The target is a bacterial polymerase beta nucleotidyltransferase domain-containing protein.

Target sequence: MRRFGLEENDIQAICSVFARHPQVDQAILYGSRAKGDYKNGSDIDLTLLGSEDLTLKALYRIMDDIDDLLLPYTFDLSIFQHISDPDVIDHIRRVGVVFYEKGEVVPEPA

Starting binder sequence: EEEERRRRLEEFFERRFERRKKRIKRLYGPNSENFEEELPFLYLYIRRQRRRYERREERERERQ

Structure prediction before any mutation:
């Protein structure tokens, strides 16, 4: 099963990285994959919401952990609270989809 | 051949650095404290990616 052009196993791997970083409350997918008009090689645009412990150090550790998954995708991660461009903020609010939420188990047919 | 390969590798990671730098400049604005604060983290991240790639390439050559 594919969501956002991603295999379900890949989604679970990415979410498992976020789960290892408790300062992350949510990851919001935006951009072309959230809109459904992505192309091959389109970035995975994720912006993170979290506690004050969600720092640049934490962000770059998360980026390293995602790189270690060796997935065939390009990721663009950011901290939502650091974004100040109003057009980007508006885009995220219009098209953003919750990709990961802390403590949420997505019940798939087991 | 080794110099050309090294040059292409250098260009590849320079492009990755510039791509991320351009992205965060878009997100924060070019004069924001957040942009300036992130640059050292980005530099170190790209350096780690390059070292990781070089180690992988080295191991592949040793298998000949």
């Amino acid at each position: 099963m594919r969501r956002f052009g991603l295999e379900e196993n890949d989604i679970q791997a990415i979410c498992s990285v976020f789960a290892r970083h408790p300062q992350v409350d949510q990851a919001i997918l935006y951009g072309s994959r959230a809109k459904g008009d992505y192309k091959n090689g389109s970035d995975i645009d994720l912006t993170l919401l979290g506690s004050e412990d969600l720092t640049l150090k934490a962000l770059y550790r998360i980026m390293d952990d995602i790189d270690d998954l060796l997935l065939p995708y390009t990721f663009d991660l950011s901290i939502f609270q650091h974004i100040s461009d109003p057009d980007v903020i508006d885009h995220i609010r219009r098209v953003g989809v919750v990709f990961y939420e802390k403590g949420e188990v997505v019940p798939e047919p087991a | 051949e080794e110099e050309e390969r090294r040059r292409r590798l250098e260009e590849f990671f320079e492009r990755r650095f510039e791509r991320r730098k351009k992205r965060i400049k878009r997100l924060y604005g070019p004069n924001s404290e957040n942009f300036e604060e992130e640059l050292p983290f980005l530099y170190l991240y790209i350096r780690r990616q390059r070292r990781r790639y070089e180690r992988r390439e080295e191991r592949e050559r040793e298998r000949q």

All structures and binding outcomes described here are computed, not measured in a laboratory.

## Trial 1

R26M replaces a first-helix arginine resting against the target's Val88, and F41K a second-helix phenylalanine against its Leu56, Lys57 and Tyr60. The variant is a poorer predicted binder than the starting design, which remains the current lead. Met26 only grazes the target, and Lys41 keeps the same neighbours, perhaps at the cost of placing charge in a largely nonpolar patch.

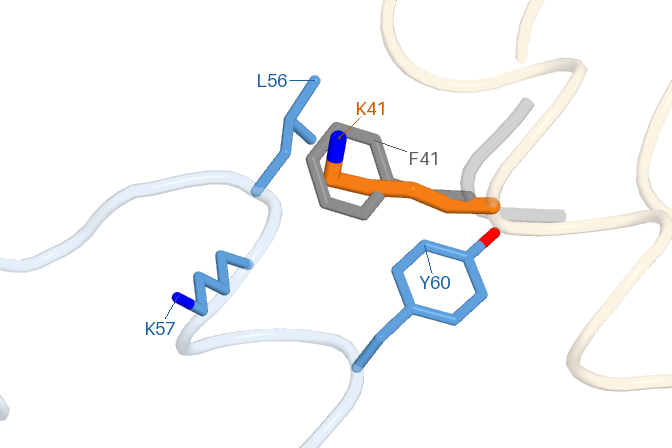
F41K beside the target's Leu56, Lys57 and Tyr60, with the old side chain gray, the new one orange and target residues blue. Here and below, any dashes link polar atoms that lie close in one sampled model; only those that persist from model to model count as bonds in the text.

## Trial 2

R19Q and R48N replace arginines that form salt bridges with the target's Asp43 and Asp64, respectively. A poorer predicted binder results. Gln19 finds no lasting partner, while Asn48 hydrogen-bonds to Asp64. Neutral amides probably complement these acids less well.

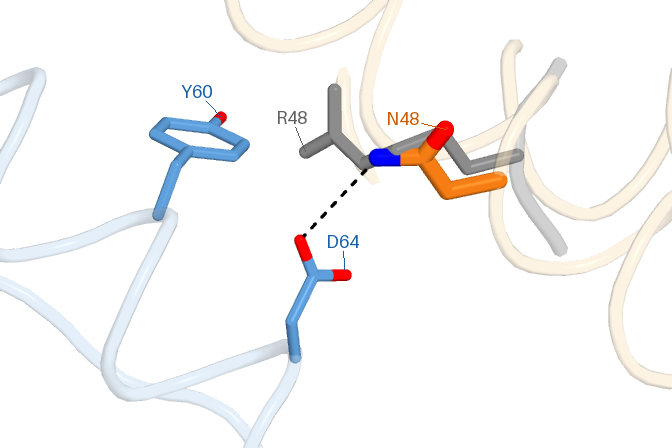
R48N with the target's Tyr60 and Asp64.

## Trial 3

R19H alters the partner of the target's Asp43, and E38L a glutamate that touches its Leu56 and hydrogen-bonds to its Tyr60. This is a far poorer predicted binder. It cannot be placed reliably on the target, so the loss of either polar interaction is only a possible explanation.

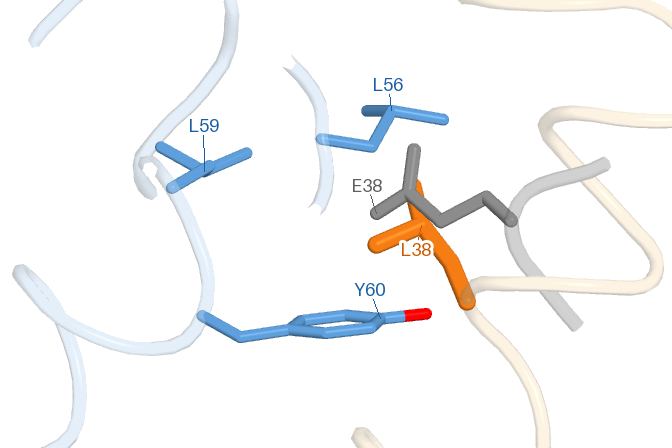
E38L with the target's Leu56, Leu59 and Tyr60.

## Trial 4

R23E reverses a charge that engages the target's Tyr30 and Asp45, while F41M replaces the ring against its Leu56, Lys57 and Tyr60. The variant is a comparable predicted binder, and the current lead stands. Met41 preserves the packing, but Glu23 sits near the target's Asp45 and Asp76. Either the repulsion costs little or the methionine offsets it.

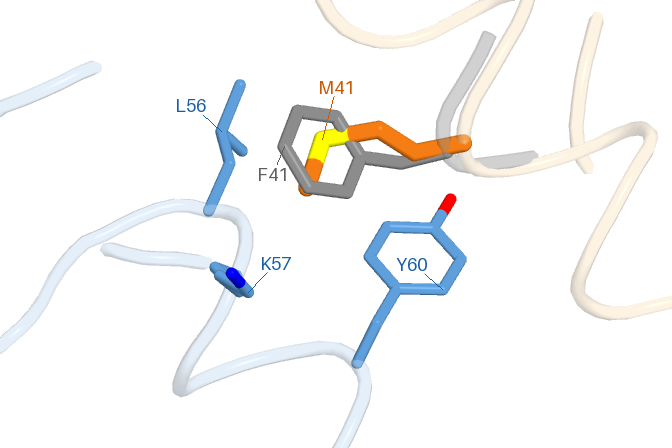
F41M with the target's Leu56, Lys57 and Tyr60.

## Trial 5

N34L replaces an asparagine that touches the target's His82 and hydrogen-bonds to its backbone; F41L again changes the ring beside the target's Tyr60. Together they give a better predicted binder, which becomes the current lead. Both leucines retain their predecessors' packing partners, and the binder's Arg26 gains a salt bridge to the target's Asp85. Leucine may fit these surfaces more snugly, though neither swap can be credited alone.

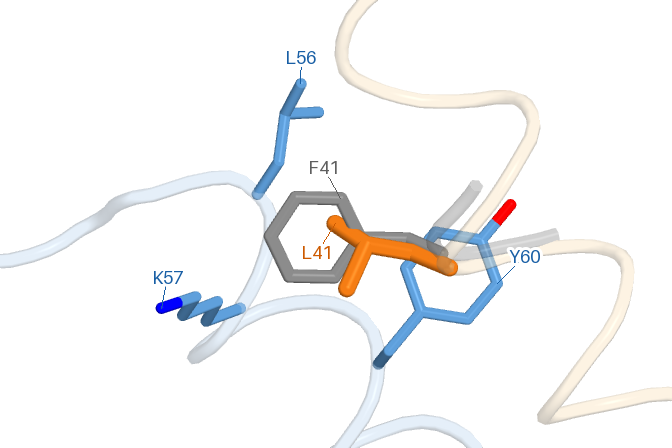
F41L with the target's Leu56, Lys57 and Tyr60.

## Trial 6

R20W replaces an arginine bonded to the target's Tyr60, Asp76 and Leu77 backbone. L27V shortens a leucine lying against its Ile83 and Val88. The pair makes a far poorer predicted binder. Trp20 touches Met63 and Asp76 without the polar bonds, Val27 falls short of Val88, and the binder's Arg19 loses its salt bridge. Charge pairing and packing probably both suffer.

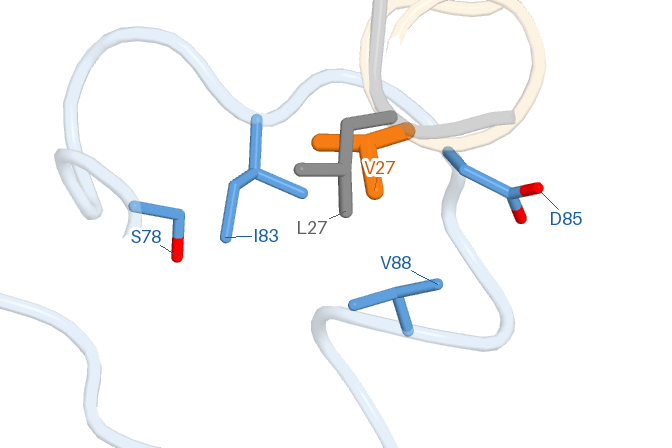
L27V with the target's Ser78, Ile83, Asp85 and Val88.

## Trial 7

L34F enlarges the side chain against the target's His82, and R56E replaces a binder arginine that just brushes the target's Leu70. The outcome is a poorer predicted binder. Phe34 still meets His82, Glu56 has no stable contact, and the binder's Leu27 loses a hydrogen bond to the target's Ser84. Extra bulk or negative charge near an acidic surface could be responsible.

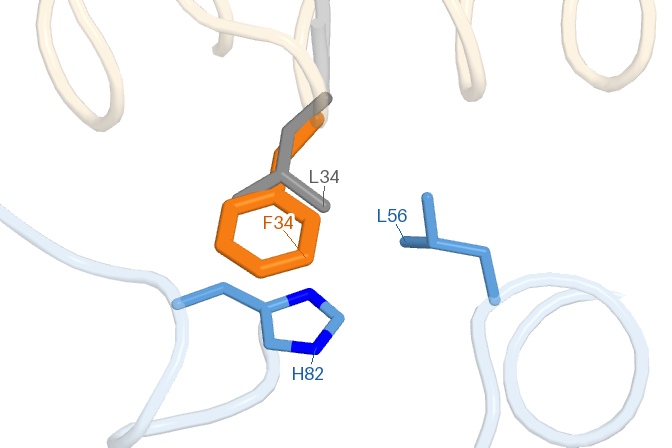
L34F with the target's Leu56 and His82.

## Trial 8

R20F replaces the arginine linking the target's Tyr60, Asp76 and Leu77. Y45L replaces a tyrosine spanning its Tyr60, Met63 and Asp67. Here the design is a far poorer predicted binder, with no dependable bound arrangement. Like tryptophan, phenylalanine cannot reproduce Arg20's polar network, although losing the ring at position 45 may also matter.

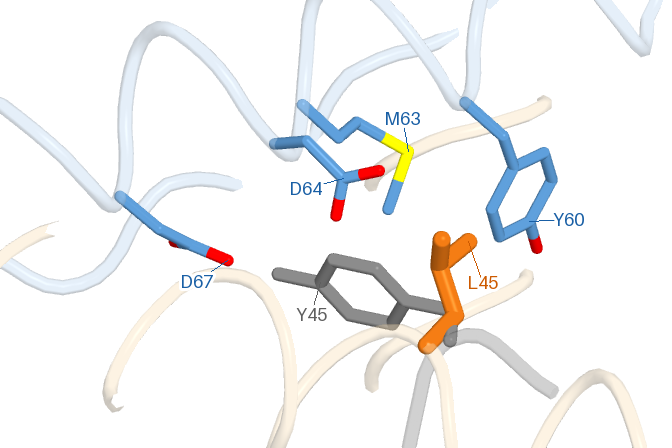
Y45L overlaid on the earlier design's pose, with the target's Tyr60, Met63, Asp64 and Asp67.

## Trial 9

L9I changes a first-helix residue with no lasting target contact, and L42F a second-helix leucine against the target's Tyr60. The variant proves a far poorer predicted binder. Phe42 still touches Tyr60 and Ile9 stays off the interface. The binder's Arg26 slips from the target's Asp85, but the contacts do not explain so large a decline.

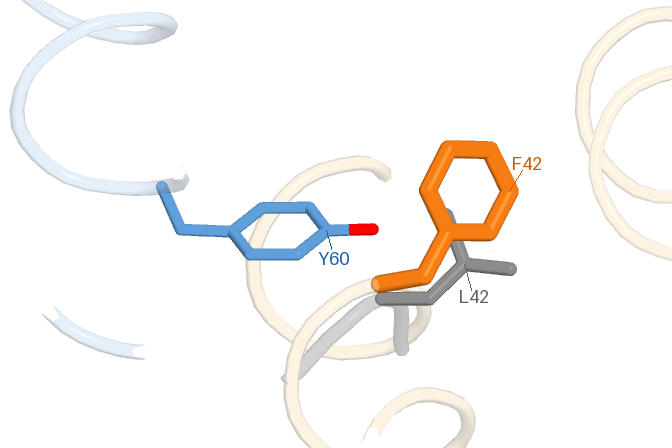
L42F with the target's Tyr60.

## Trial 10

L27F enlarges the residue against the target's Ile83 and Val88, while E38P replaces the glutamate hydrogen-bonded to its Tyr60. What emerges is a far poorer predicted binder whose placement is uncertain. Proline cannot make that bond and tends to disrupt helices, making it a plausible cause.

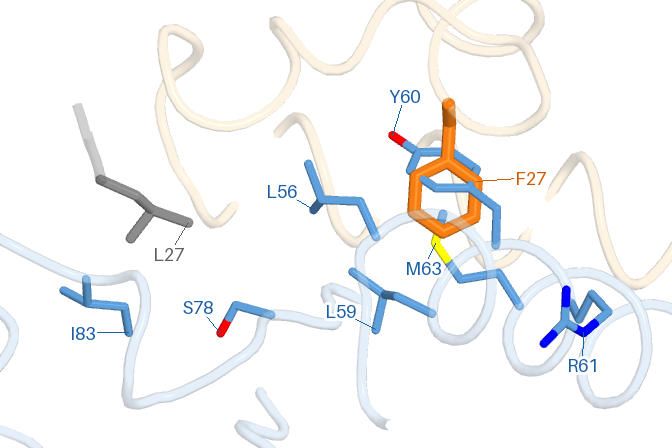
L27F overlaid on the earlier design's pose, with the target's Leu56, Leu59, Tyr60, Arg61, Met63, Ser78 and Ile83.

## Trial 11

L27F, beside the target's Ile83 and Val88, now accompanies R52Y, which replaces an arginine paired with its Asp64, Asp67 and Asp68. This combination is a poorer predicted binder. Phe27 keeps the leucine's contacts and adds the target's Ser78, whereas Tyr52 merely skims its Leu70. The lost salt bridges seem the likelier cause, and the accommodation of Phe27 points toward proline in the previous trial.

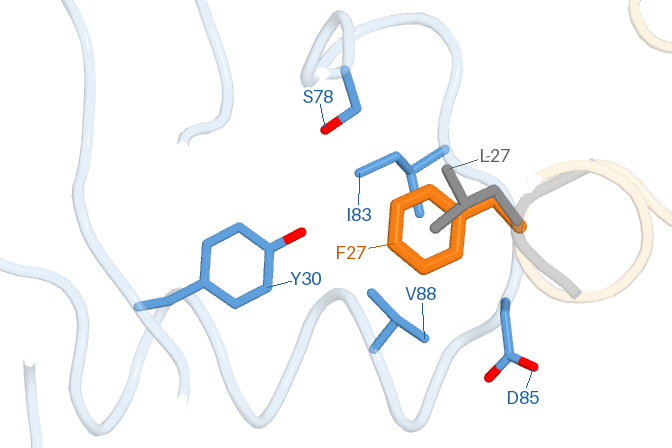
L27F with the target's Tyr30, Ser78, Ile83, Asp85 and Val88.

## Trial 12

L34V shortens the leucine against the target's His82, and R52D reverses the charge facing its Asp64, Asp67 and Asp68. The swaps yield a poorer predicted binder. Val34 still reaches His82, but Asp52 lies near the like-charged Asp68, suggesting that this acidic patch favors a positive partner.

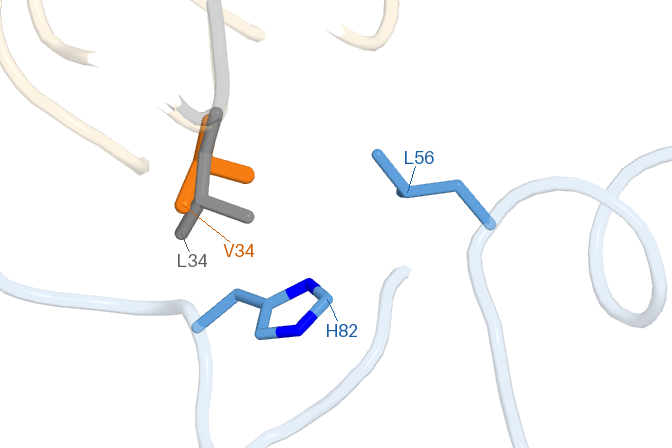
L34V with the target's Leu56 and His82.

## Trial 13

E38D shortens the acid beside the target's Leu56 and Tyr60, and R52K replaces the arginine at its aspartate cluster. The result is a better predicted binder, and both swaps enter the current lead. Asp38 keeps the packing and hydrogen bond, Lys52 pairs only with Asp68, and the binder's Arg20 settles against the target's Tyr60 and Met63. The shorter acid may allow a closer fit, though its effect is not isolated.

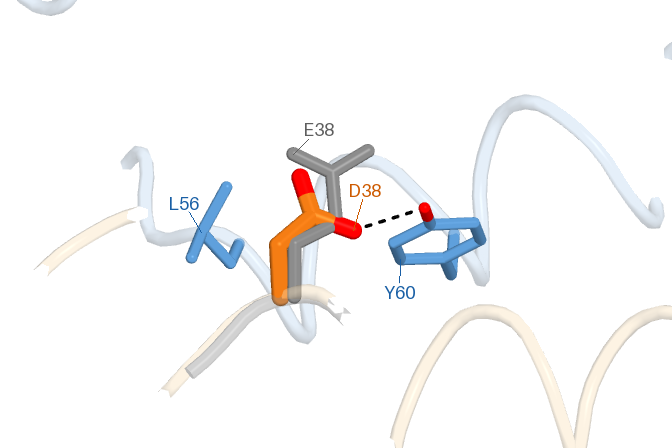
E38D with the target's Leu56 and Tyr60.

## Trial 14

R5M changes a residue away from the interface, and L42F again enlarges the leucine on the target's Tyr60. This design is a far poorer predicted binder. Met5 makes no lasting contact and Phe42 still meets Tyr60, but the binder's Arg20 loses its packing against the target's Tyr60 and Met63. Two large declines with different accompanying swaps suggest that phenylalanine crowds this site.

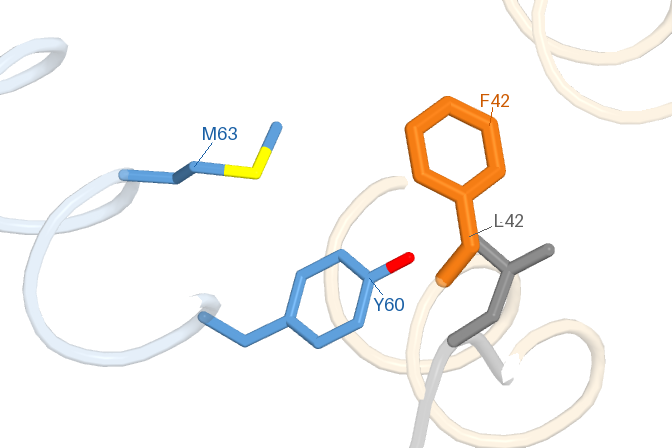
L42F with the target's Tyr60 and Met63.

## Trial 15

Y43A trims a binder tyrosine that has no regular target partner. Y45F removes the hydroxyl bonded to the target's Asp67 from a ring lying across its Tyr60, Met63 and Asp64. The variant is a similar predicted binder and is not retained. Ala43 remains uninvolved, and Phe45 keeps the packing except at Asp67. The binder's Lys52 now pairs with that aspartate, perhaps compensating.

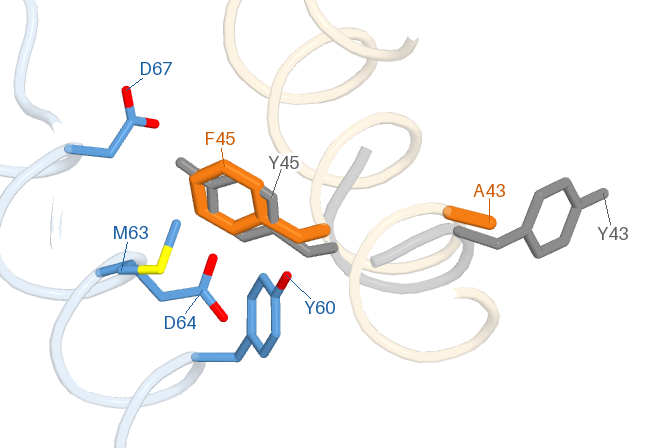
Y45F and Y43A with the target's Tyr60, Met63, Asp64 and Asp67.

## Trial 16

Y45F is combined with Q49M, so both swaps alter residues touching the target's Asp67. Neither a better nor a poorer predicted binder results. Met49 keeps the glutamine's contact, Phe45 gives up the tyrosine's, and Lys52 again pairs with Asp67. An amide at position 49 appears unnecessary.

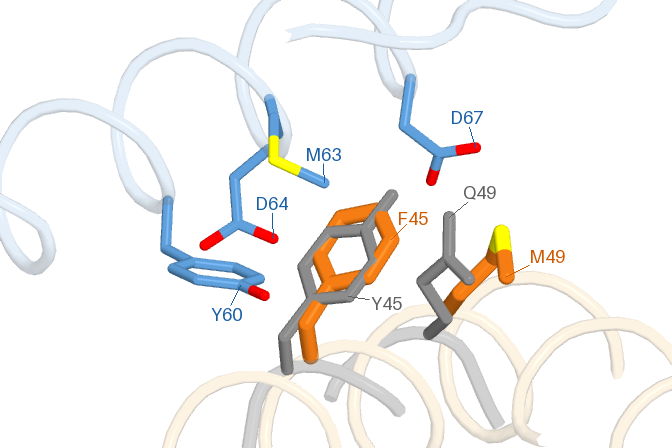
Y45F and Q49M with the target's Tyr60, Met63, Asp64 and Asp67.

## Trial 17

R6A replaces an arginine outside the interface, while Y45F removes the hydroxyl directed at the target's Asp67. As a predicted binder, the variant is about level with the current lead. Ala6 stays clear of the target and Lys52 again reaches Asp67, consistent with the ring mattering more than its hydroxyl.

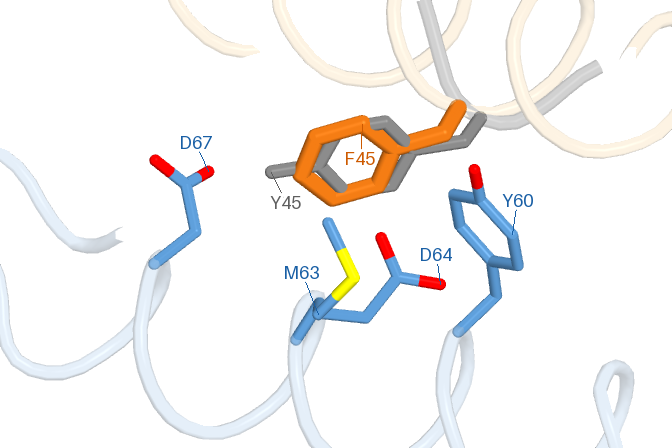
Y45F with the target's Tyr60, Met63, Asp64 and Asp67.

## Trial 18

Y45F again alters the tyrosine bonded to the target's Asp67, and K52R replaces the lysine paired with its Asp68. This is an equivalent predicted binder, so the current lead is kept. Phe45 retains the ring's packing, and Arg52 bridges Asp64, Asp67 and Asp68. Since these added bridges bring no evident gain, either positive residue seems adequate.

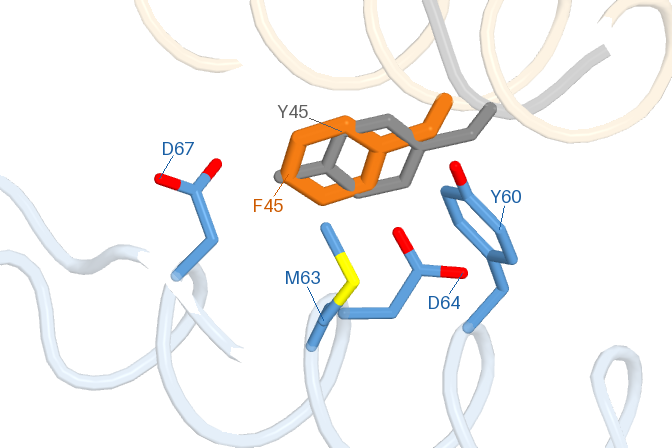
Y45F with the target's Tyr60, Met63, Asp64 and Asp67.

## What the target favors

The best design is that of trial 13, a better predicted binder than the start, carrying N34L, E38D, F41L and R52K.

Final binder sequence: EEEERRRRLEEFFERRFERRKKRIKRLYGPNSELFEEDLPLLYLYIRRQRRKYERREERERERQ

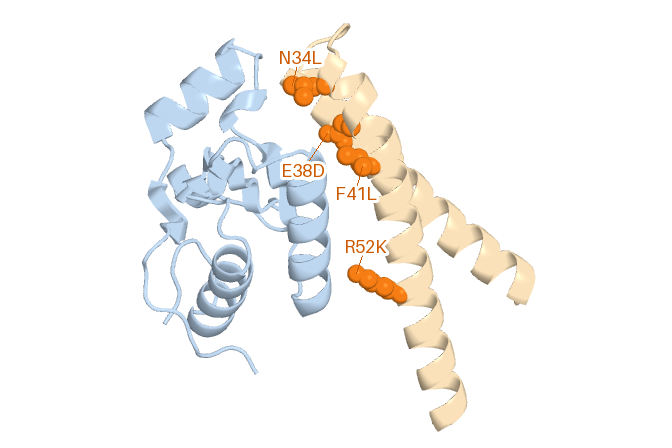
The final complex, with the target pale blue, the binder pale orange and side chains that differ from the start as orange spheres.

Because the swaps came in pairs, preferences at single positions remain inferences. On the binder's first helix, the predictions favor Arg19 facing the target's Asp43, Arg20 bonded to its Tyr60 and Leu77 backbone, and Leu27 against its Ile83 and Val88. On the second, they favor leucines at 34, 41 and 42 against the target's His82, Leu56 and Tyr60, with a short acid at 38 hydrogen-bonded to Tyr60. Position 45 suits an aromatic ring, with or without a hydroxyl, and positions 48 and 52 suit positive side chains facing the target's Asp64 and Asp68.

The predictions argue against aromatics at binder positions 20 and 42, leucine or proline at 38, and giving up the positive charge at 19, 48 or 52.